# Side-chain swaps in an antibody Fv against a DUF2577 domain-containing protein

The binder covers a surface of strands and loops on a DUF2577 domain-containing protein, where nonpolar side chains lie among charged ones. All structures and binding outcomes here are computed, not measured.

Target sequence: MAKNITEIIREICERSMPNIVTGVVSEVAPLRIMLVDDMNIQLSAQSLIVPSDRLPFKIGEQLYLLAVNRNKIYYILDRV

Starting Fv: VH: QVQLVQSGAEVKKPGASVKVSCKASGYTFEEGLISWVRQAPGQGLEWMGWILPSVGKPNYAQKLQGRVTMTTDTSTSTAYMELRSLRSDDTAVYYCARLETVEGTSRELWGRGTLVTVSS VL: DIQMTQSPSSVSASVGDRVTITCRASQGIETALAWYQQKPGKAPKLLIYAASNLQSGVPSRFSGSGSGTDFTLTISSLQPEDFATYYCQQRDDTPYTFGGGTKVEIK

Structure prediction before any mutation:
């Protein structure tokens, strides 16, 4: 049955909030990053915002990522 | 000097398990990725999955999910691939390969392969 | 899964010939493509990564090109040690599938 408006608003807000997650570098050329908490999720250039002052990365490095836009865009913040 | 040394050939019966080892001497084990690839006789290459020793977590090919376990032992610089519930079509040469970063570029090295024969 | 269609399945060539092998991905993979050489009884050897970058120690007669869905491996002047089977592999999304292979044979 349909949820009440408060439940719908809560779900939208929760899905839209940014969060900090950890990634691990699986490939450097082209750059590929896996989510540590779900290794079935691979991030590529379309999903990554890469700060130039953090390059270059190494395979196996862990990175803090800011997940935004309902987990569609990930900003690389810094190395773990 | 980096080398990958794989365990020796094995003969197994259907329903058994096999565990292949891959020792990665001469480098920092956690600064890379270990992938596993198999090749049935006369056939092409099939990607099985990989593991990142830095986080100790694998990614498996979906068709093998539930039958395969990939692990690492950092203290011995060794990766393992275990395949359970073996079938005759699992007969193949099993390769490990290490992908690593050298000066911002990728380098990949392969083991010599481990023949696993599954026969009744 | 990303399908990799490799052609031709075999080619007969002579020493000194230019050989071109193609690989097509079922969806865009940017430049996340590798090329391998495999001789009988041996492990595959990485030749090209990221579509066009030569692995260290690979002769300059090998070159790779392409992006998106269509990729090419070229051997500019075939040598006796180049008779082997060649595979492409996409590295864009798991499972990292291989092409079916191209056997390069002596004519």

Numbering is sequential along each chain. Each candidate is built on, and compared with, the incumbent, the best design so far.

## Heavy-chain Thr101Ala + light-chain Tyr96Arg

Relative to the starting design, this pair makes a better predicted binder. In CDR-L3, Arg96 trades tyrosine's hydrogen bond to target Gln42 for one to the target Ser26 backbone and a salt bridge with target Glu27. In CDR-H3, Ala101 gives up threonine's packing against target Val28 and Lys58 but nestles against target Ile59, whose backbone now also bonds to heavy-chain Gly32. Either swap may be responsible, and both carry forward.

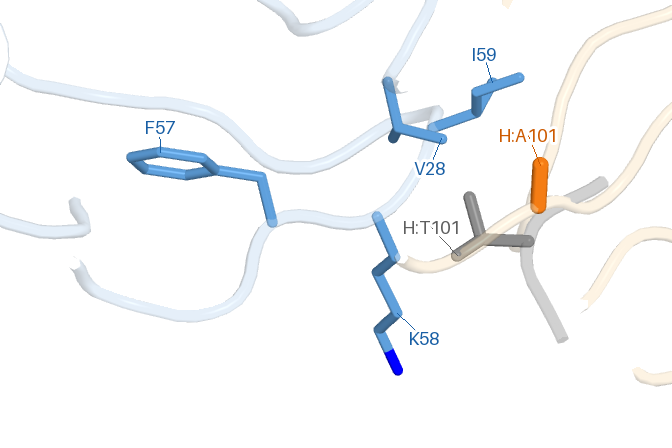
Heavy-chain Thr101Ala with target Val28, Lys58 and Ile59 (old side chain gray, new orange, target blue). Dashes in these pictures mark polar contacts in a single prediction; a bond that most other predictions lack is treated as absent in the text.

## Light-chain Thr31Ile + Arg96Gln

This candidate brings a predicted affinity loss. Ile31 firms up a marginal CDR-L1 contact with target Pro30, but neutral Gln96 keeps neither of arginine's bonds. The missing charge beside target Glu27 is the likelier cause.

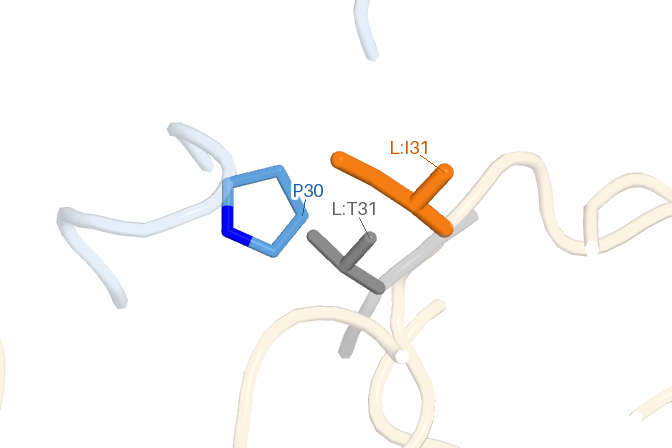
Light-chain Thr31Ile with target Pro30.

## Heavy-chain Ser54Thr + Val102Ile + light-chain Glu30Ser

These swaps are predicted to weaken binding. Thr54 keeps the hydrogen bond to the target Gly60 backbone but drops one to target Gln62. Ile102 only grazes target Lys58, where valine packed, and Ser30 forfeits a salt bridge with target Arg32. Any of these losses could contribute.

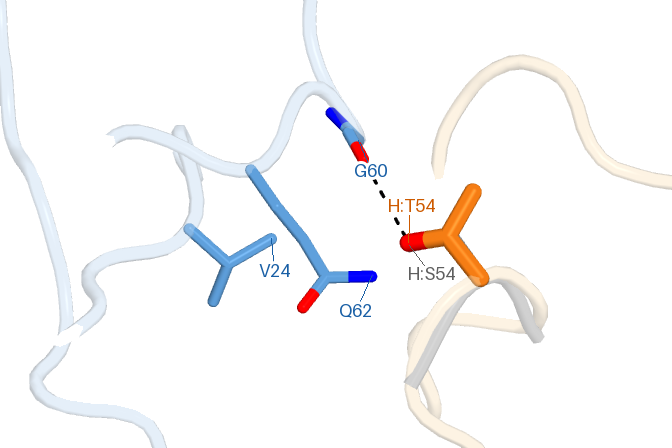
Heavy-chain Ser54Thr with target Val24, Gly60 and Gln62.

## Heavy-chain Trp50Lys + Ser54Phe + Lys57Tyr

Predicted binding falls sharply, and the complex cannot be placed reliably. In the incumbent's CDR-H2, Trp50 covers target Ser26 and Met34, while Ser54 and Lys57 bond to the backbones of target Gly60 and Val36. Changing all three probably dismantles the loop's fit.

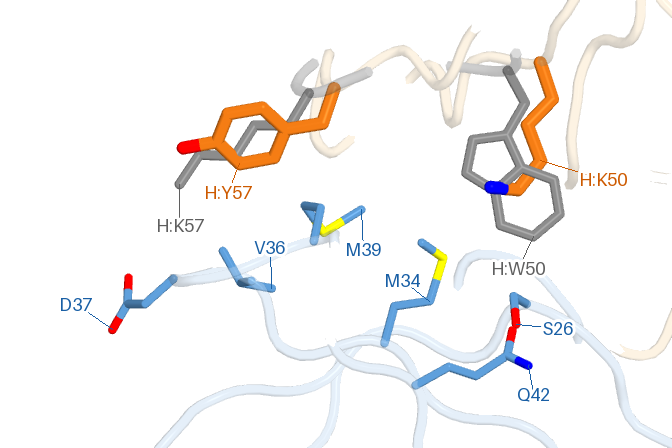
Heavy-chain Lys57Tyr and Trp50Lys with target Ser26, Met34, Val36 and Met39.

## Heavy-chain Gly32Arg + Asn59His

Relative to the incumbent, this pair makes a roughly equivalent predicted binder. Arginine loses glycine's backbone bond to target Ile59, and histidine replaces asparagine's hydrogen bonds to target Met39 and Asn40 with packing. The contacts do not clearly explain the parity. The incumbent stays.

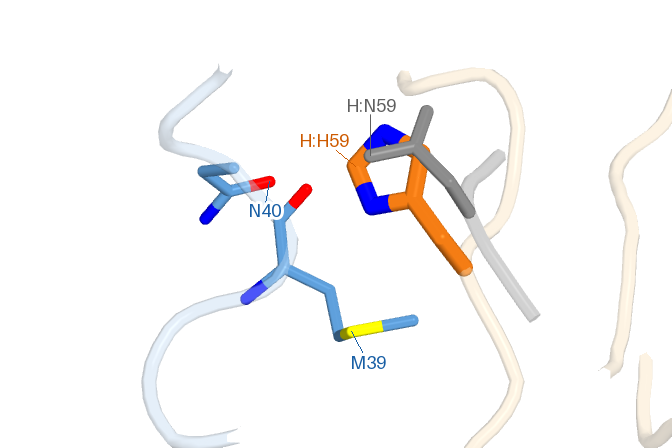
Heavy-chain Asn59His with target Met39 and Asn40.

## Heavy-chain Val55Ile + Glu100Trp + Thr105Arg

This candidate yields a predicted affinity gain. Ile55 retains valine's contacts with target Val24 and Gln62, and its extra carbon reaches target Met39. Trp100 and Arg105, at previously unengaged CDR-H3 positions, merely brush target Ile59 and Val28, respectively. Fuller nonpolar packing is a plausible reason, though no swap is isolated. All three carry forward.

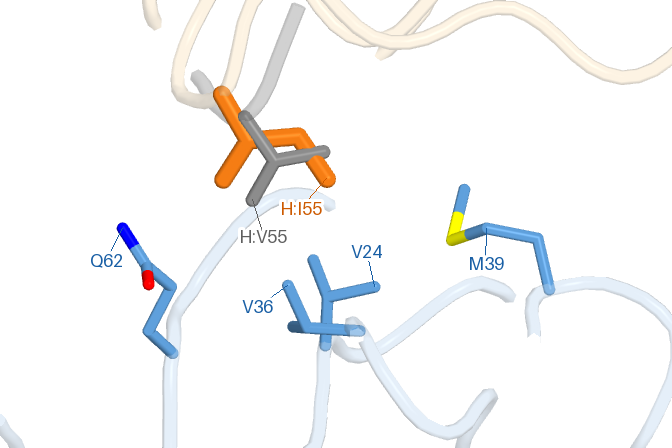
Heavy-chain Val55Ile with target Val24, Val36, Met39 and Gln62.

## Heavy-chain Gly104Asp + light-chain Asp92Arg

The pair is predicted to weaken binding greatly. Asp104 remains as peripheral as glycine. Arg92 replaces a salt bridge to target Arg32 with a backbone hydrogen bond and a nearby like charge. Light-chain Glu30 also loses its bridge to that arginine, although light-chain Asp93 gains one. Repulsion probably contributes.

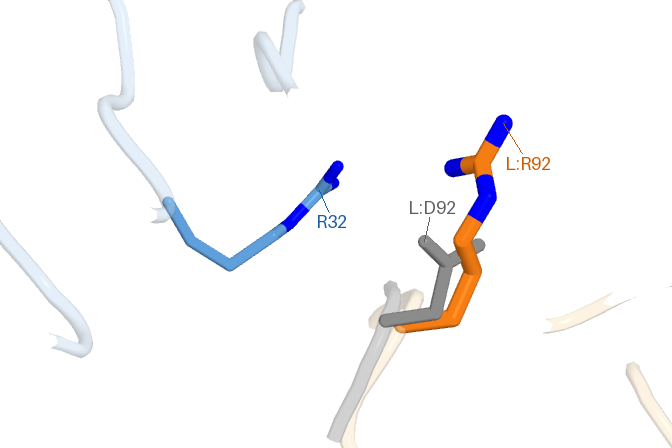
Light-chain Asp92Arg with target Arg32.

## Heavy-chain Gly32Met + light-chain Glu30Leu

Here predicted binding is far below the incumbent's. Met32, in CDR-H1, loses the backbone bond to target Ile59 and hardly meets it. Leu30 lies against target Gln46 instead of pairing with target Arg32. The new nonpolar contacts apparently do not repay the polar ones lost.

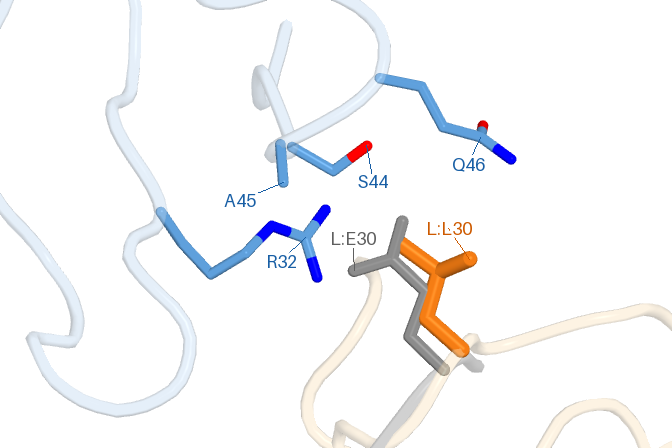
Light-chain Glu30Leu with target Arg32 and Gln46.

## Heavy-chain Gly104Val + Ser106Arg

Relative to the incumbent, these swaps make a poorer predicted binder. Val104 loses glycine's faint contacts with target Val28, Ala29 and Pro56. Arg106 turns serine's hydrogen bond to target Glu27 into a salt bridge, but light-chain Arg96 loses its own. The two arginines may compete for one carboxylate.

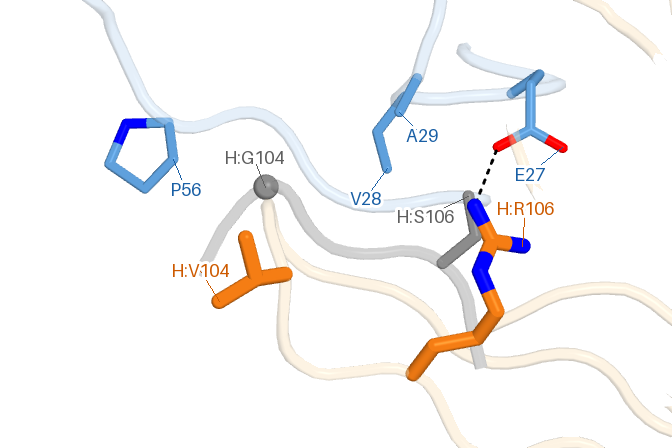
Heavy-chain Ser106Arg and Gly104Val with target Glu27, Val28, Ala29 and Pro56.

## Light-chain Asp92Asn

This swap gives approximate parity in predicted affinity and is not kept. The amide hydrogen-bonds to target Arg32 in place of the salt bridge, and its backbone bonds to target Gln42. A negative charge seems dispensable here, perhaps because light-chain Glu30 supplies one.

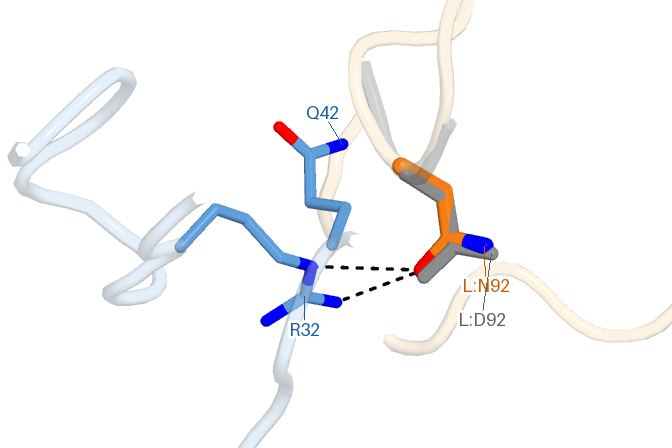
Light-chain Asp92Asn with target Arg32 and Gln42.

## Heavy-chain Gly32Tyr + Ser106Lys

The pair is predicted to weaken binding substantially. Lys106 forms a salt bridge with target Glu27 where serine had a hydrogen bond. Tyr32 loses the bond to target Ile59, and heavy-chain Ser54 and Ile55 lose contact with target Gly60 and Met39, respectively. The new ion pair does not appear to compensate.

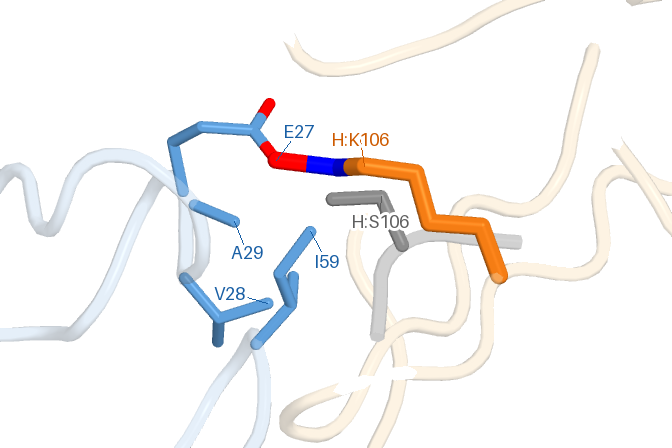
Heavy-chain Ser106Lys with target Glu27, Val28, Ala29 and Ile59.

## Heavy-chain Gly32Tyr + Trp50Asp + Glu103Tyr

Predicted binding drops steeply, with no trustworthy binding geometry. The swaps replace the glycine bonded to target Ile59, the indole covering target Ser26 and Met34, and a glutamate skimming target Pro56. Aspartate is a poor chemical match for methionine, but its share of the loss is unknown.

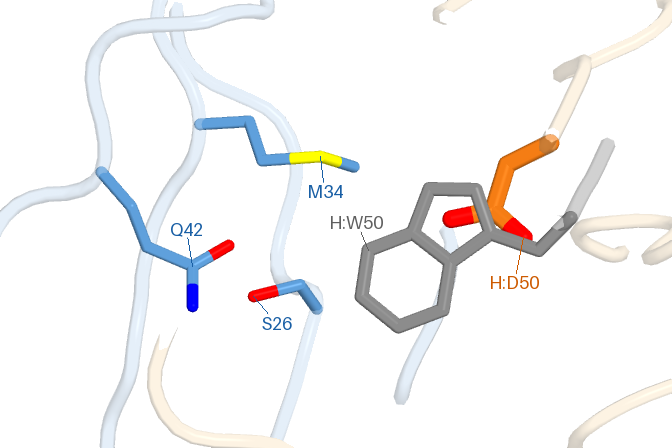
Heavy-chain Trp50Asp with target Ser26, Met34 and Gln42.

## Light-chain Asp92Gly

Relative to the incumbent, this swap makes an about equivalent predicted binder and is not kept. Glycine loses the salt bridge, but its backbone bonds to target Arg32 and Gln42. As with asparagine, neutral hydrogen bonds seem sufficient.

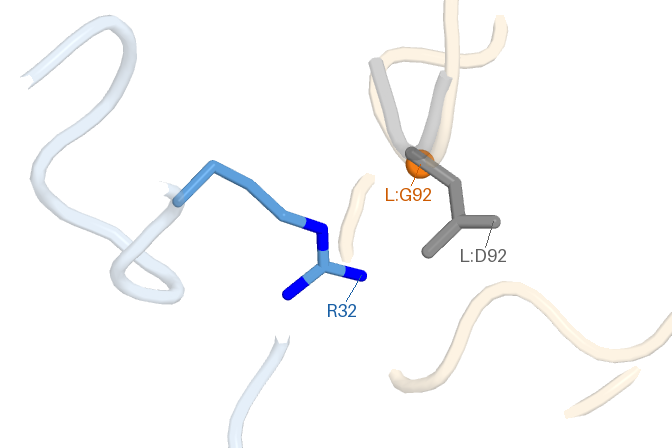
Light-chain Asp92Gly with target Arg32.

## Heavy-chain Gly32Tyr

Alone, this swap causes a predicted affinity loss, smaller than in either combination. The backbone bond to target Ile59 disappears, and heavy-chain Ile55 leaves target Val24 and Met39. Arginine lost the same bond in a candidate that held level, so disturbed neighboring packing may matter more than the bond itself.

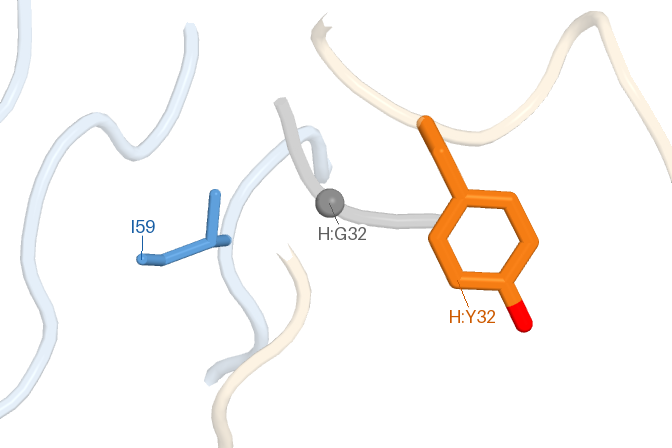
Heavy-chain Gly32Tyr with target Ile59.

## Heavy-chain Leu52Phe

This swap is predicted to strengthen binding. Leucine contacts target Val24 and Met34; phenylalanine keeps both and extends to target Ser26, Met39 and Gly60. The broad ring probably covers this largely nonpolar patch more completely. As the only change, it earns the credit and carries forward.

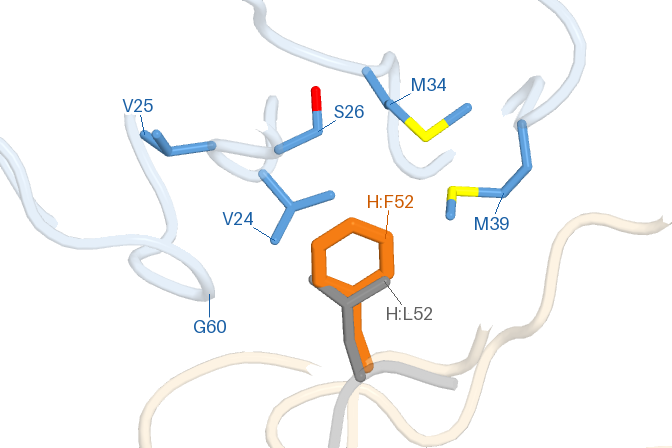
Heavy-chain Leu52Phe with target Val24, Ser26, Met34, Met39 and Gly60.

## Light-chain Glu30Trp + Asp92Glu

Predicted binding is essentially flat against the incumbent, which stays. Trp30 gives up the salt bridge to target Arg32 and rests on target Ala45. Glu92 retains its position's bridge to that arginine and adds a hydrogen bond to target Ser44. Gains and losses may cancel.

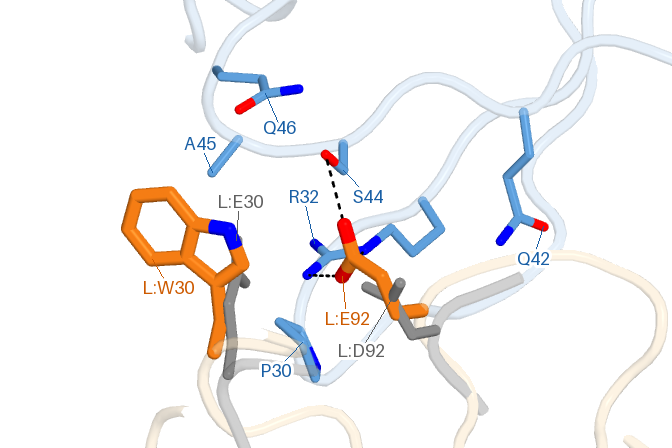
Light-chain Asp92Glu and Glu30Trp with target Arg32, Gln42, Ser44 and Ala45.

## The final design

The best design carries heavy-chain Leu52Phe + Val55Ile + Glu100Trp + Thr101Ala + Thr105Arg and light-chain Tyr96Arg. It is predicted to bind far better than the starting Fv, through a confidently modelled interface.

Final Fv: VH: QVQLVQSGAEVKKPGASVKVSCKASGYTFEEGLISWVRQAPGQGLEWMGWIFPSIGKPNYAQKLQGRVTMTTDTSTSTAYMELRSLRSDDTAVYYCARLWAVEGRSRELWGRGTLVTVSS VL: DIQMTQSPSSVSASVGDRVTITCRASQGIETALAWYQQKPGKAPKLLIYAASNLQSGVPSRFSGSGSGTDFTLTISSLQPEDFATYYCQQRDDTPRTFGGGTKVEIK

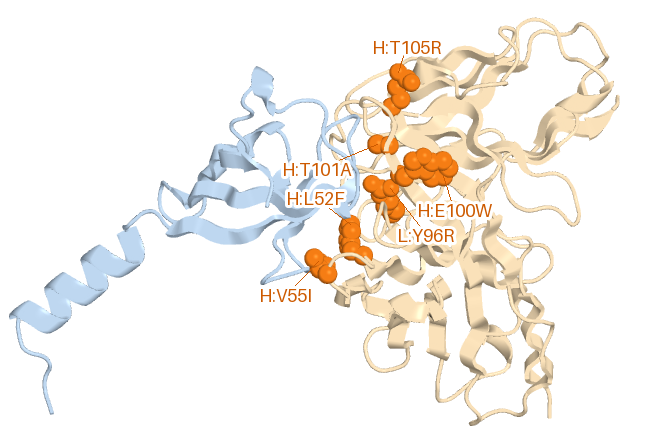
The final complex, with the target pale blue, the binder pale orange and side chains that differ from the start as orange spheres.

## What the target wants

The predictions favor broad nonpolar coverage of target Val24, Ser26, Met34 and Met39 by heavy-chain Trp50, Phe52 and Ile55, with the clearest evidence for the ring at 52. Around these, heavy-chain Ser54, Lys57 and Asn59 donate hydrogen bonds to the target backbone. Small heavy-chain residues, Gly32 and Ala101, suit the approach to target Ile59.

Target Glu27 is best served by light-chain Arg91 and Arg96 with a neutral heavy-chain Ser106. Target Arg32 pairs with light-chain Glu30 and Asp92, though either charge can be spared in some candidates while the other remains.

The predictions disfavor tyrosine at heavy-chain 32. On the weaker evidence of combined swaps, they also disfavor methionine there, charge at heavy-chain 50, a basic residue at heavy-chain 106, arginine at light-chain 92 and removal of light-chain Arg96.